# Fitting an antibody to a charged surface of an anti-sigma factor antagonist

A surface rich in charge is awkward to bind, because polar groups that give up water need new partners. This site on an anti-sigma factor antagonist posed that problem: arginines, lysines and acidic residues lay among exposed backbone and nonpolar side chains, spread over helices, strands and loops. The binder was an antibody Fv.

Target sequence: MIHSTPHSHDITVVRPGVERLTAINAKTFKEEVGALVEAGAGRLVIDFKETTFLDSSGLGALTGVLKKIGHRGDLVVCGLSAEVEQLFRICRMDRVFTVYRDEASAIQALSEKA

Starting antibody: VH: QVQLQESGPGLVKPSETLSLTCTVSGFSIIYHNSHWVRQAPGKGLEWLGVINGSGDKDYNTPFTSRLTISVDTSKNQFSLKLSSVTAADTAVYYCARQFNTYFDHWGQGTLVTVSS VL: EIVLTQSPDFQSVTPKEKVTITCRASQSNDSFLHWYQQKPDQSPKLLIKHDSRRVSGIPSRFSGSGSGTDFTLTINSLEAEDAATYYCQQLDIDTVTFGQGTKLEIK

Predicted complex (target, then binder):
């Protein structure tokens, strides 16, 4: 389901592999990203470039991944569509997640923290 | 390198407005929540408020009537105004960058004294 | 409305001693807790993030632990440069809370 691409500085870019992250697939997303964390991924970029809708299950899965990686590393997001960005703001997820415009910006920012 | 630097007058008269600016470099303010934190002499850290790159802000409850935080993304700056100051507002004022839920970089701090 | 209460407020300590500082949240909000060190006349410096993770460059004598409402910062073998004030911090969506601070001084 997910697509992951390793980069330098222990960065892994993850795309959910679905246009809509909802109750149907949120558990699978959380499990697959969780497996990357268990395998030692230390810095995750979740790129929503191709995922333009989330429901409450999708947000819950993303929050669950943040908690799972938090003792081992960092997680940021990028590529939010206008609709997903508004959902983040309404739910105050922009106070919890650091959000970059795109994959390149996120990678640059995480590389600087090394 | 990520840097934040506070600037503004070090002395403010009672009842006037305290005004500070934080200039950031090494990152774009648009991607991070930006905070003001102060510390009175010999006291602990006191959070004042936050602003994001879109101008959305939250203030610590005791300050909601006196505090204004603003952002100028074209200058990579954010600002603090605190009205009707008293001696109790004498403190070192810090700006800080939020990453996720913690502050990873802080300014050097600037002392503001409220005195006649 | 989270309140963070640190203990002790102040402690006079001997080098090489193990030091334990506690931070108690008034309620659990499922947030990570972070620790900062502030030396005299300096800005706070992030020490431990996400309850237990040392920031790069922080000596291994520092460790963090805890969950829920009870958190601990431990310095296993205190060194003279560790004399500082230590603060815990959480973010509760809309607000940031700091503990009142714990000052360590060298005997």
């Amino acid at each position: 389901m997910i697509h992951s691409t390793p980069h330098s500085h222990d960065i892994t870019v993850v795309r959910p592999g679905v246009e809509r992250l909802t109750a149907i697939n949120a558990k699978t997303f959380k499990e697959e990203v969780g497996a990357l964390v268990e395998a030692g991924a230390g810095r995750l970029v979740i790129d929503f470039k191709e995922t333009t809708f989330l429901d409450s299950s999708g947000l819950g899965a993303l929050t669950g991944v943040l908690k799972k990686i938090g003792h081992r590393g960092d997680l940021v997001v990028c590529g939010l569509s206008a609709e997903v960005e508004q959902l983040f703001r309404i739910c105050r997820m922009d106070r919890v997640f650091t959000v970059y415009r795109d994959e390149a910006s996120a990678i640059q920012a995480l590389s600087e923290k090394a | 390198q990520v840097q934040l630097q506070e600037s503004g007058p070090g002395l403010v008269k009672p009842s006037e407005t305290l005004s500070l600016t934080c200039t950031v470099s090494g990152f774009s303010i648009i991607y991070h929540n930006s905070h003001w934190v102060r510390q009175a002499p010999g006291k602990g850290l006191e959070w004042l408020g936050v602003i994001n790159g879109s101008g959305d802000k939250d203030y610590n409850t005791p300050f909601t009537s006196r505090l204004t935080i603003s952002v100028d993304t074209s200058k990579n700056q954010f600002s603090l105004k605190l009205s009707s100051v008293t001696a109790a507002d004498t403190a070192v004022y810090y700006c800080a960058r939020q990453f996720n839920t913690y502050f990873d970089h802080w300014g050097q701090g600037t002392l503001v004294t409220v005195s006649s | 409305e989270i309140v963070l209460t640190q203990s002790p407020d102040f402690q006079s300590v001997t080098p090489k001693e193990k030091v334990t500082i506690t931070c108690r949240a008034s309620q659990s909000n499922d947030s990570f807790l972070h620790w900062y060190q502030q030396k005299p006349d300096q800005s706070p410096k992030l020490l431990i993030k996400h309850d237990s993770r040392r920031v790069s460059g922080i000596p291994s004598r520092f460790s963090g632990s805890g969950s829920g409402t009870d958190f601990t910062l431990t310095i296993n073998s205190l060194e003279a440069e560790d004399a500082a004030t230590y603060y815990c911090q959480q973010l509760d969506i809309d607000t940031v809370t700091f503990g009142q601070g714990t000052k360590l001084e060298i005997k």

All structures and binding outcomes here were predicted by computer, not measured. A script chose the swaps, building each candidate on the best design so far. Numbering is sequential along each chain. Antibody residues are marked heavy-chain or light-chain, and unmarked residues belong to the target.

## 1. Light-chain K49R

The framework swap K49R in the light chain was predicted to be harmful. Lysine formed a salt bridge with Asp74 on a target strand, and arginine did too, so the contacts did not explain the loss.

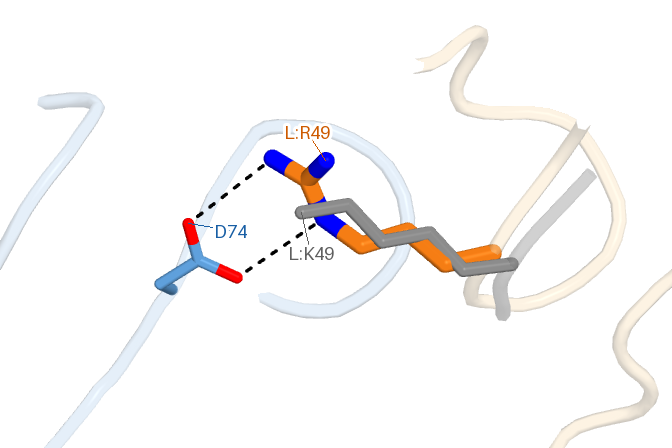
Light-chain K49R beside Asp74, with the old side chain gray, the new one orange and the target blue. The close-ups each come from a single predicted structure, whose polar contacts are dashed; the description keeps to bonds found in a majority of the models.

## 2. Heavy-chain F99Q

With F99Q in heavy-chain CDR-H3, predicted affinity decreased sharply. Phenylalanine had rested against Asp74, Val76 and Thr98 on the target's strands and Leu110 and Lys113 on a helix. The glutamine variant could not be placed reliably. A flexible, polar amide probably made a poor substitute for a ring covering this partly nonpolar patch.

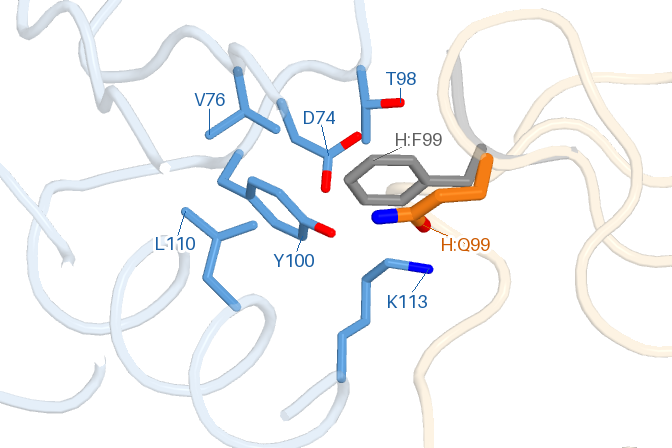
Heavy-chain F99Q laid onto the earlier pose, near Val76, Thr98, Leu110 and Lys113.

## 3. Heavy-chain H32Y

H32Y in heavy-chain CDR-H1 was predicted to be helpful, and this candidate became the best design so far. Histidine had only grazed Thr98 and Tyr100. Tyrosine lay against both and hydrogen-bonded to the target's Tyr100, suggesting that its longer reach turned a loose approach into a close fit.

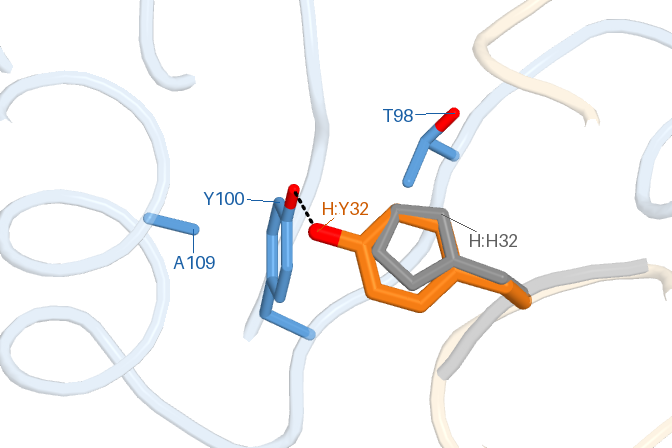
Heavy-chain H32Y with target Thr98, Tyr100 and Ala109.

## 4. Light-chain I93F

Predicted affinity hardly moved with I93F in light-chain CDR-L3, and the swap was not kept. Isoleucine touched Arg92, while phenylalanine also reached Met93 and Val96. Elsewhere, light-chain Phe32 gained Leu66, but it and light-chain Asp51 lost packing against His71. The gains and losses may have cancelled.

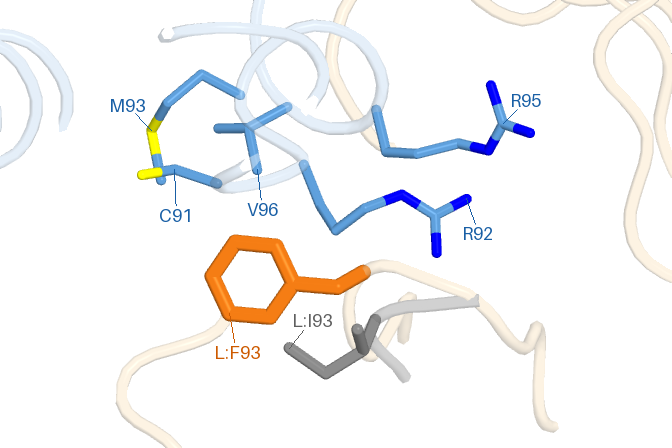
Light-chain I93F with target Arg92, Met93 and Val96.

## 5. Heavy-chain F99Q

Heavy-chain F99Q was tried again, now alongside heavy-chain Tyr32, and gave a far poorer predicted binder. Without the ring over Val76, Leu110 and their neighbours, no dependable binding arrangement emerged. The added CDR-H1 contacts apparently could not compensate.

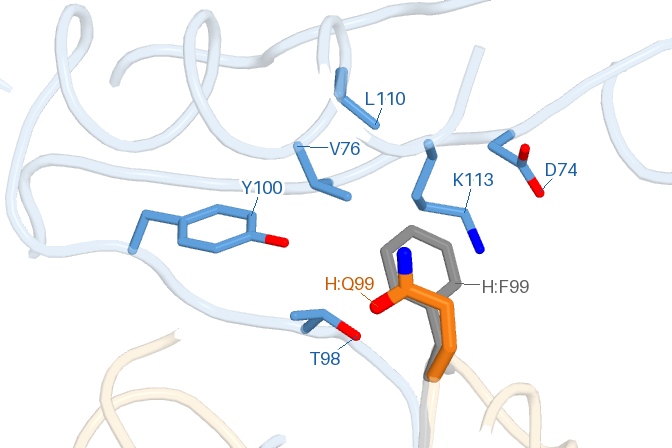
Heavy-chain F99Q superimposed on the earlier pose, beside Asp74, Val76 and Leu110.

## 6. Heavy-chain D56L, F99Y and Y102A; light-chain S56F

Heavy-chain D56L (CDR-H2), F99Y and Y102A (CDR-H3), together with light-chain S56F (CDR-L2), were expected to hurt greatly. In the heavy chain, leucine removed a negative charge near Asp94 and leaned on Arg89. The new tyrosine kept most of phenylalanine's contacts but lost Leu110, and alanine gave up a hydrogen bond to Asp74. Light-chain position 56 only brushed Ala114 either way. The CDR-H3 losses were plausible causes, but no swap was isolated.

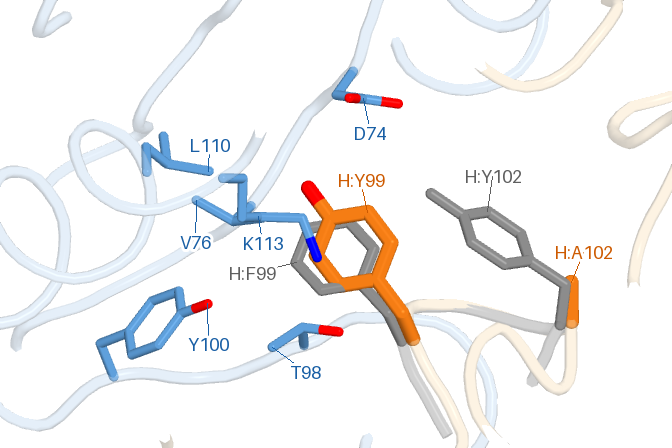
Heavy-chain F99Y and Y102A with target Asp74, Val76, Leu110 and Lys113.

## 7. Heavy-chain K57Q

K57Q in heavy-chain CDR-H2 was predicted to be harmless, with no gain to carry forward. Lysine and glutamine each made only glancing contact with Arg95, so the positive charge probably mattered little.

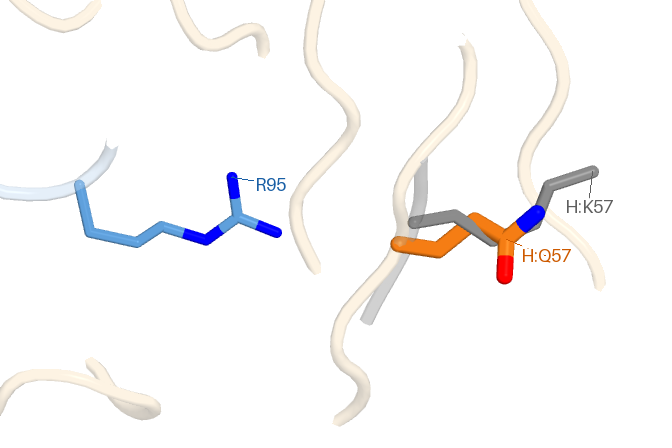
Heavy-chain K57Q near target Arg95.

## 8. Heavy-chain K57S

Heavy-chain K57S left predicted affinity about the same, and lysine stayed. The much shorter serine also just skirted Arg95, as would suit a peripheral position with little preference for size.

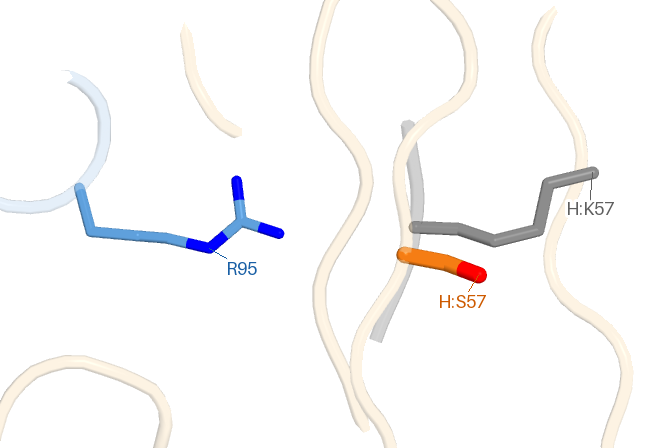
Heavy-chain K57S near target Arg95.

## 9. Light-chain F32I

F32I in light-chain CDR-L1 produced a poorer predicted binder. Phenylalanine had covered Lys67, Gly70 and His71 at the end of a target helix, whereas isoleucine scarcely reached Gly70. Heavy-chain Asn100 also lost a hydrogen bond to the Thr98 backbone, although heavy-chain Asp56 gained a salt bridge with Arg89. Glycine leaves the backbone exposed, and a flat ring probably fitted there better than a branched side chain.

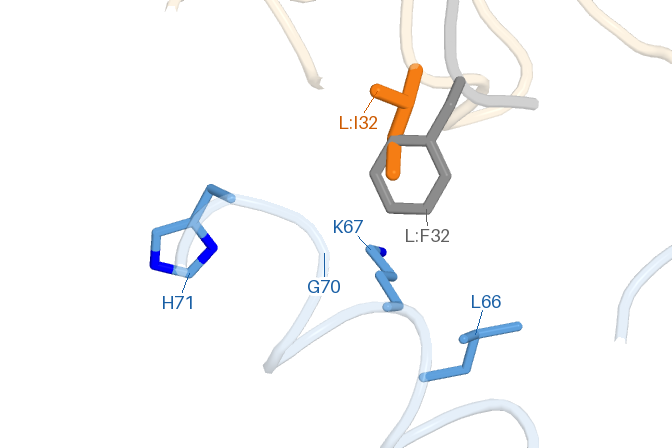
Light-chain F32I with target Leu66, Lys67, Gly70 and His71.

## 10. Light-chain D30S

D30S in light-chain CDR-L1 was predicted to be tolerated, without benefit, and was not retained. Aspartate had made a salt bridge and, through its own backbone, a hydrogen bond with Lys67. Serine hardly touched that residue. The ion pair may have been worth little, as often happens where water competes for the charges.

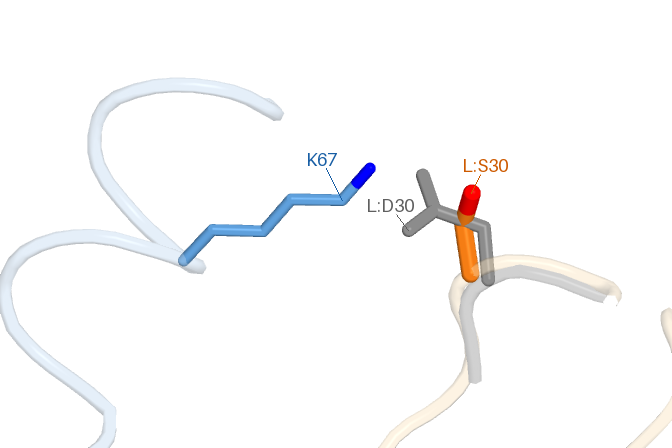
Light-chain D30S beside target Lys67.

## 11. Heavy-chain F99S

Heavy-chain F99S was predicted to be severely damaging. The variant found no trustworthy placement on the target. Serine was presumably too small and polar to cover Val76 and Leu110 as phenylalanine had, and the glutamine results suggested that length alone would not suffice.

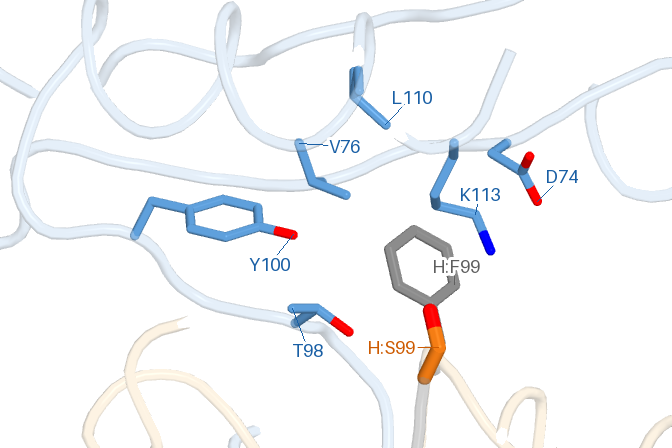
Heavy-chain F99S laid onto the earlier pose, near Val76, Thr98 and Leu110.

## 12. Light-chain R53Q

With R53Q in light-chain CDR-L2, predicted affinity increased, and the swap was carried forward. Both side chains lay against His71 and Arg72, but arginine hydrogen-bonded to the backbone of Arg72, and glutamine to that of Gly70 and Gly73. Elsewhere, heavy-chain Asp56 gained a salt bridge with Arg89, and light-chain Phe32 lost contact with His71. A neutral amide could satisfy this loop's backbone without placing positive charge beside Arg72, which may explain the gain.

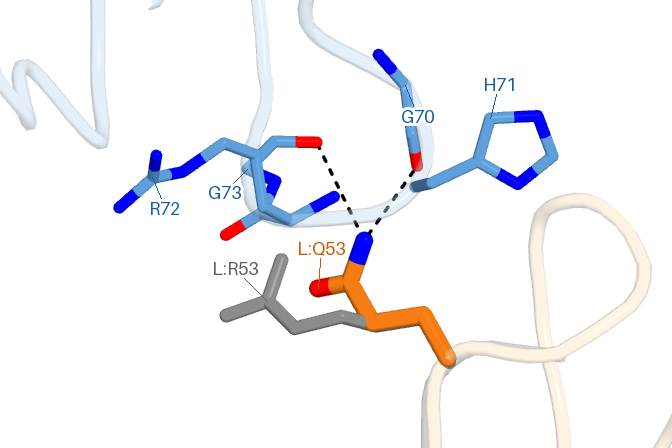
Light-chain R53Q with target Gly70, His71, Arg72 and Gly73.

## 13. Heavy-chain Y31F, Y32V, D56Y and K57T

Combining heavy-chain Y31F and Y32V (CDR-H1) with D56Y and K57T (CDR-H2) gave a much poorer predicted binder. The original tyrosines had together covered Thr98, Tyr100 and Arg101, the aspartate had paired with Arg89, and the lysine had grazed Arg95. The new complex was too uncertain to assign contacts. Losing heavy-chain Tyr32 was a reasonable suspect given candidate 3, though its share could not be separated.

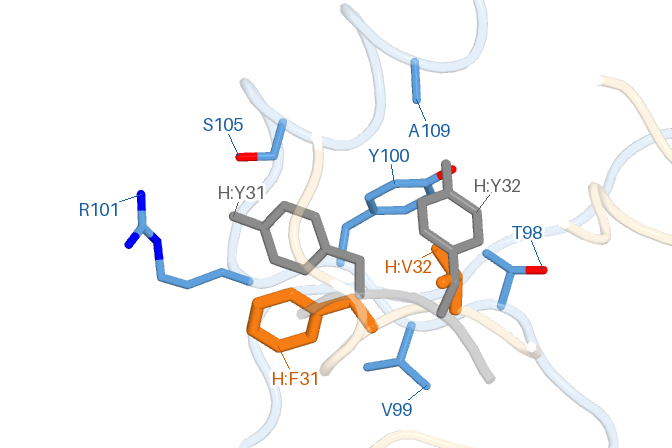
Heavy-chain Y31F and Y32V with target Thr98, Tyr100 and Arg101.

## 14. Heavy-chain S54Y, K57P and Q98S; light-chain D94L

Heavy-chain S54Y, K57P (CDR-H2) and Q98S (CDR-H3), with light-chain D94L (CDR-L3), were predicted to be advantageous. All four entered the best design so far.

Heavy-chain Tyr54 lay against Glu85 and Arg89 and hydrogen-bonded to Glu85, where serine had merely brushed Arg89. Heavy-chain Pro57 remained peripheral, and heavy-chain Ser98 lost glutamine's hydrogen bond to the Arg95 backbone. Light-chain Leu94 traded a salt bridge with Arg92 for packing, which arginine's hydrocarbon stem allows.

Nearby, heavy-chain Val50 met Arg95, heavy-chain Asn52 hydrogen-bonded to target Asp94, and the backbone of heavy-chain Asp56 bonded to Arg95, while light-chain Ile93 left Arg92. The benefit may have come from this wider resettling, and no single swap could claim it.

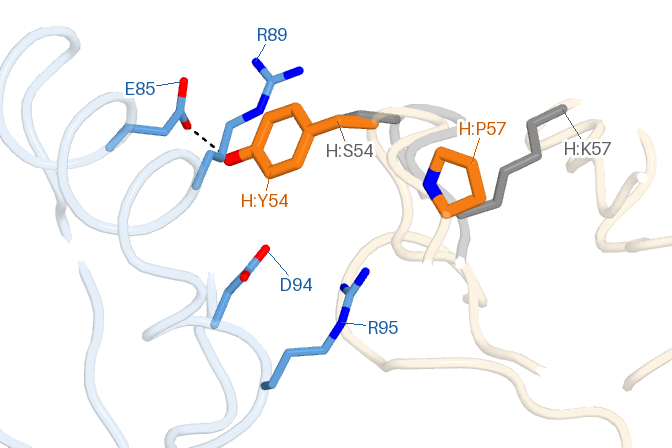
Heavy-chain S54Y and K57P with target Glu85, Arg89, Asp94 and Arg95.

## 15. Heavy-chain Y31D

Y31D in heavy-chain CDR-H1 was expected neither to help nor to hurt, so tyrosine stayed. Aspartate kept the contact with Tyr100 but not Arg101, and heavy-chain Asp58 lost packing against Arg92. A ring seemed dispensable here.

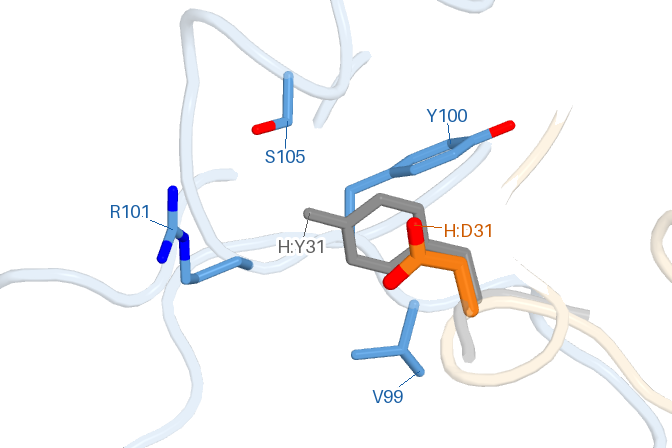
Heavy-chain Y31D with target Tyr100 and Arg101.

## 16. Heavy-chain Y31V; light-chain K49H, Q53D and L94D

When heavy-chain Y31V joined light-chain K49H, Q53D and L94D, predicted affinity decreased steeply. The replaced residues had engaged Tyr100 and Arg101, Asp74, the Gly70 to Gly73 stretch, and Arg92, respectively. No reliable complex was obtained. Histidine, usually neutral, may have forfeited the salt bridge to Asp74, and aspartate cannot donate hydrogen bonds as glutamine does, but the individual effects remained unknown.

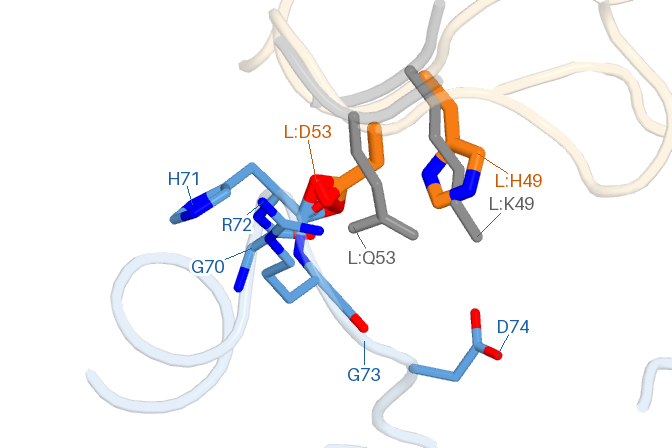
Light-chain Q53D and K49H with target residues Gly70 through Asp74.

## 17. Light-chain F32K

Light-chain F32K was predicted to be very harmful. Phenylalanine had spanned Leu66, Lys67 and Gly70, while lysine kept only Gly70. Light-chain Asp30 and Gln53 and heavy-chain Asn100 lost hydrogen bonds, although light-chain Asp30 gained a salt bridge with Lys67 and light-chain His50 met His71. As with isoleucine, losing the flat ring probably mattered, and positive charge near Lys67 may have added to the cost.

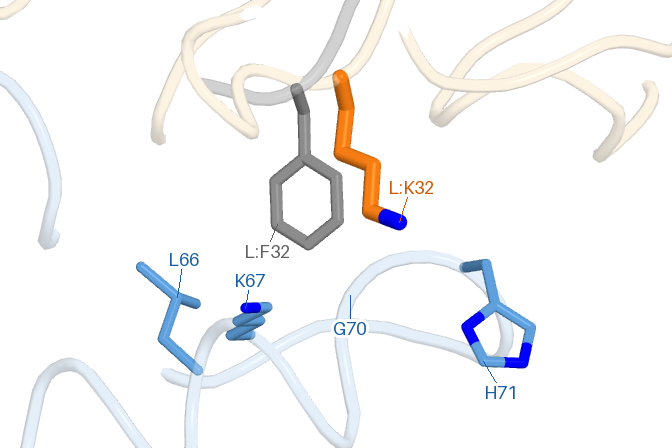
Light-chain F32K with target Leu66, Lys67, Gly70 and His71.

## 18. Heavy-chain Y54R

Y54R in heavy-chain CDR-H2 left predicted affinity essentially unchanged and was not adopted. Arginine only skimmed Glu85 and Arg89, giving up tyrosine's packing and hydrogen bond. Heavy-chain Asp56 also lost its salt bridge with Arg89, and heavy-chain Asp58 its packing against Arg92. These losses left the neutral result unexplained, and it argued against crediting tyrosine's contacts alone for candidate 14.

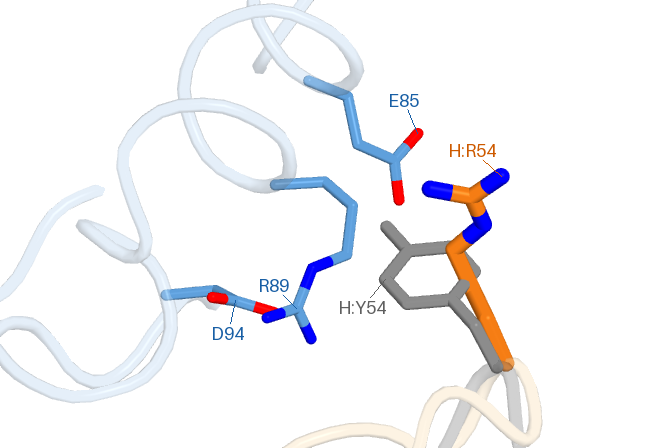
Heavy-chain Y54R with target Glu85, Arg89 and Asp94.

## What this target wants from a binder

Candidate 14 was the best overall, a far better predicted binder than the start, with a confidently modelled interface. It carried heavy-chain H32Y, S54Y, K57P and Q98S, and light-chain R53Q and D94L.

Final antibody: VH: QVQLQESGPGLVKPSETLSLTCTVSGFSIIYYNSHWVRQAPGKGLEWLGVINGYGDPDYNTPFTSRLTISVDTSKNQFSLKLSSVTAADTAVYYCARSFNTYFDHWGQGTLVTVSS VL: EIVLTQSPDFQSVTPKEKVTITCRASQSNDSFLHWYQQKPDQSPKLLIKHDSQRVSGIPSRFSGSGSGTDFTLTINSLEAEDAATYYCQQLDILTVTFGQGTKLEIK

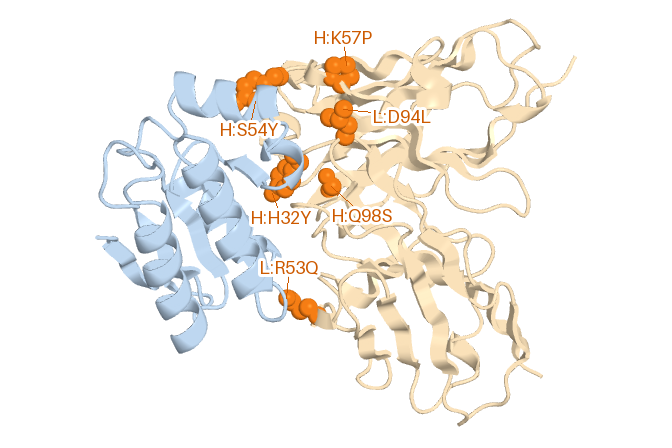
The final complex, with the target pale blue, the antibody pale orange and side chains that differ from the start as orange spheres.

The predictions favored aromatic rings at three positions: heavy-chain Phe99 over Val76 and Leu110, light-chain Phe32 against the helix at Gly70, and heavy-chain Tyr32 beside Thr98 and Tyr100. Around them, they favored a neutral amide at light-chain 53 to meet exposed backbone, and lysine over arginine at light-chain 49 opposite Asp74.

Heavy-chain positions 31, 54 and 57 and light-chain positions 30 and 93 accepted the single swaps tried, even when contacts came or went. The changes to avoid, by these predictions, were polar, nonaromatic side chains at heavy-chain 99 and a branched or positively charged replacement for the ring at light-chain 32.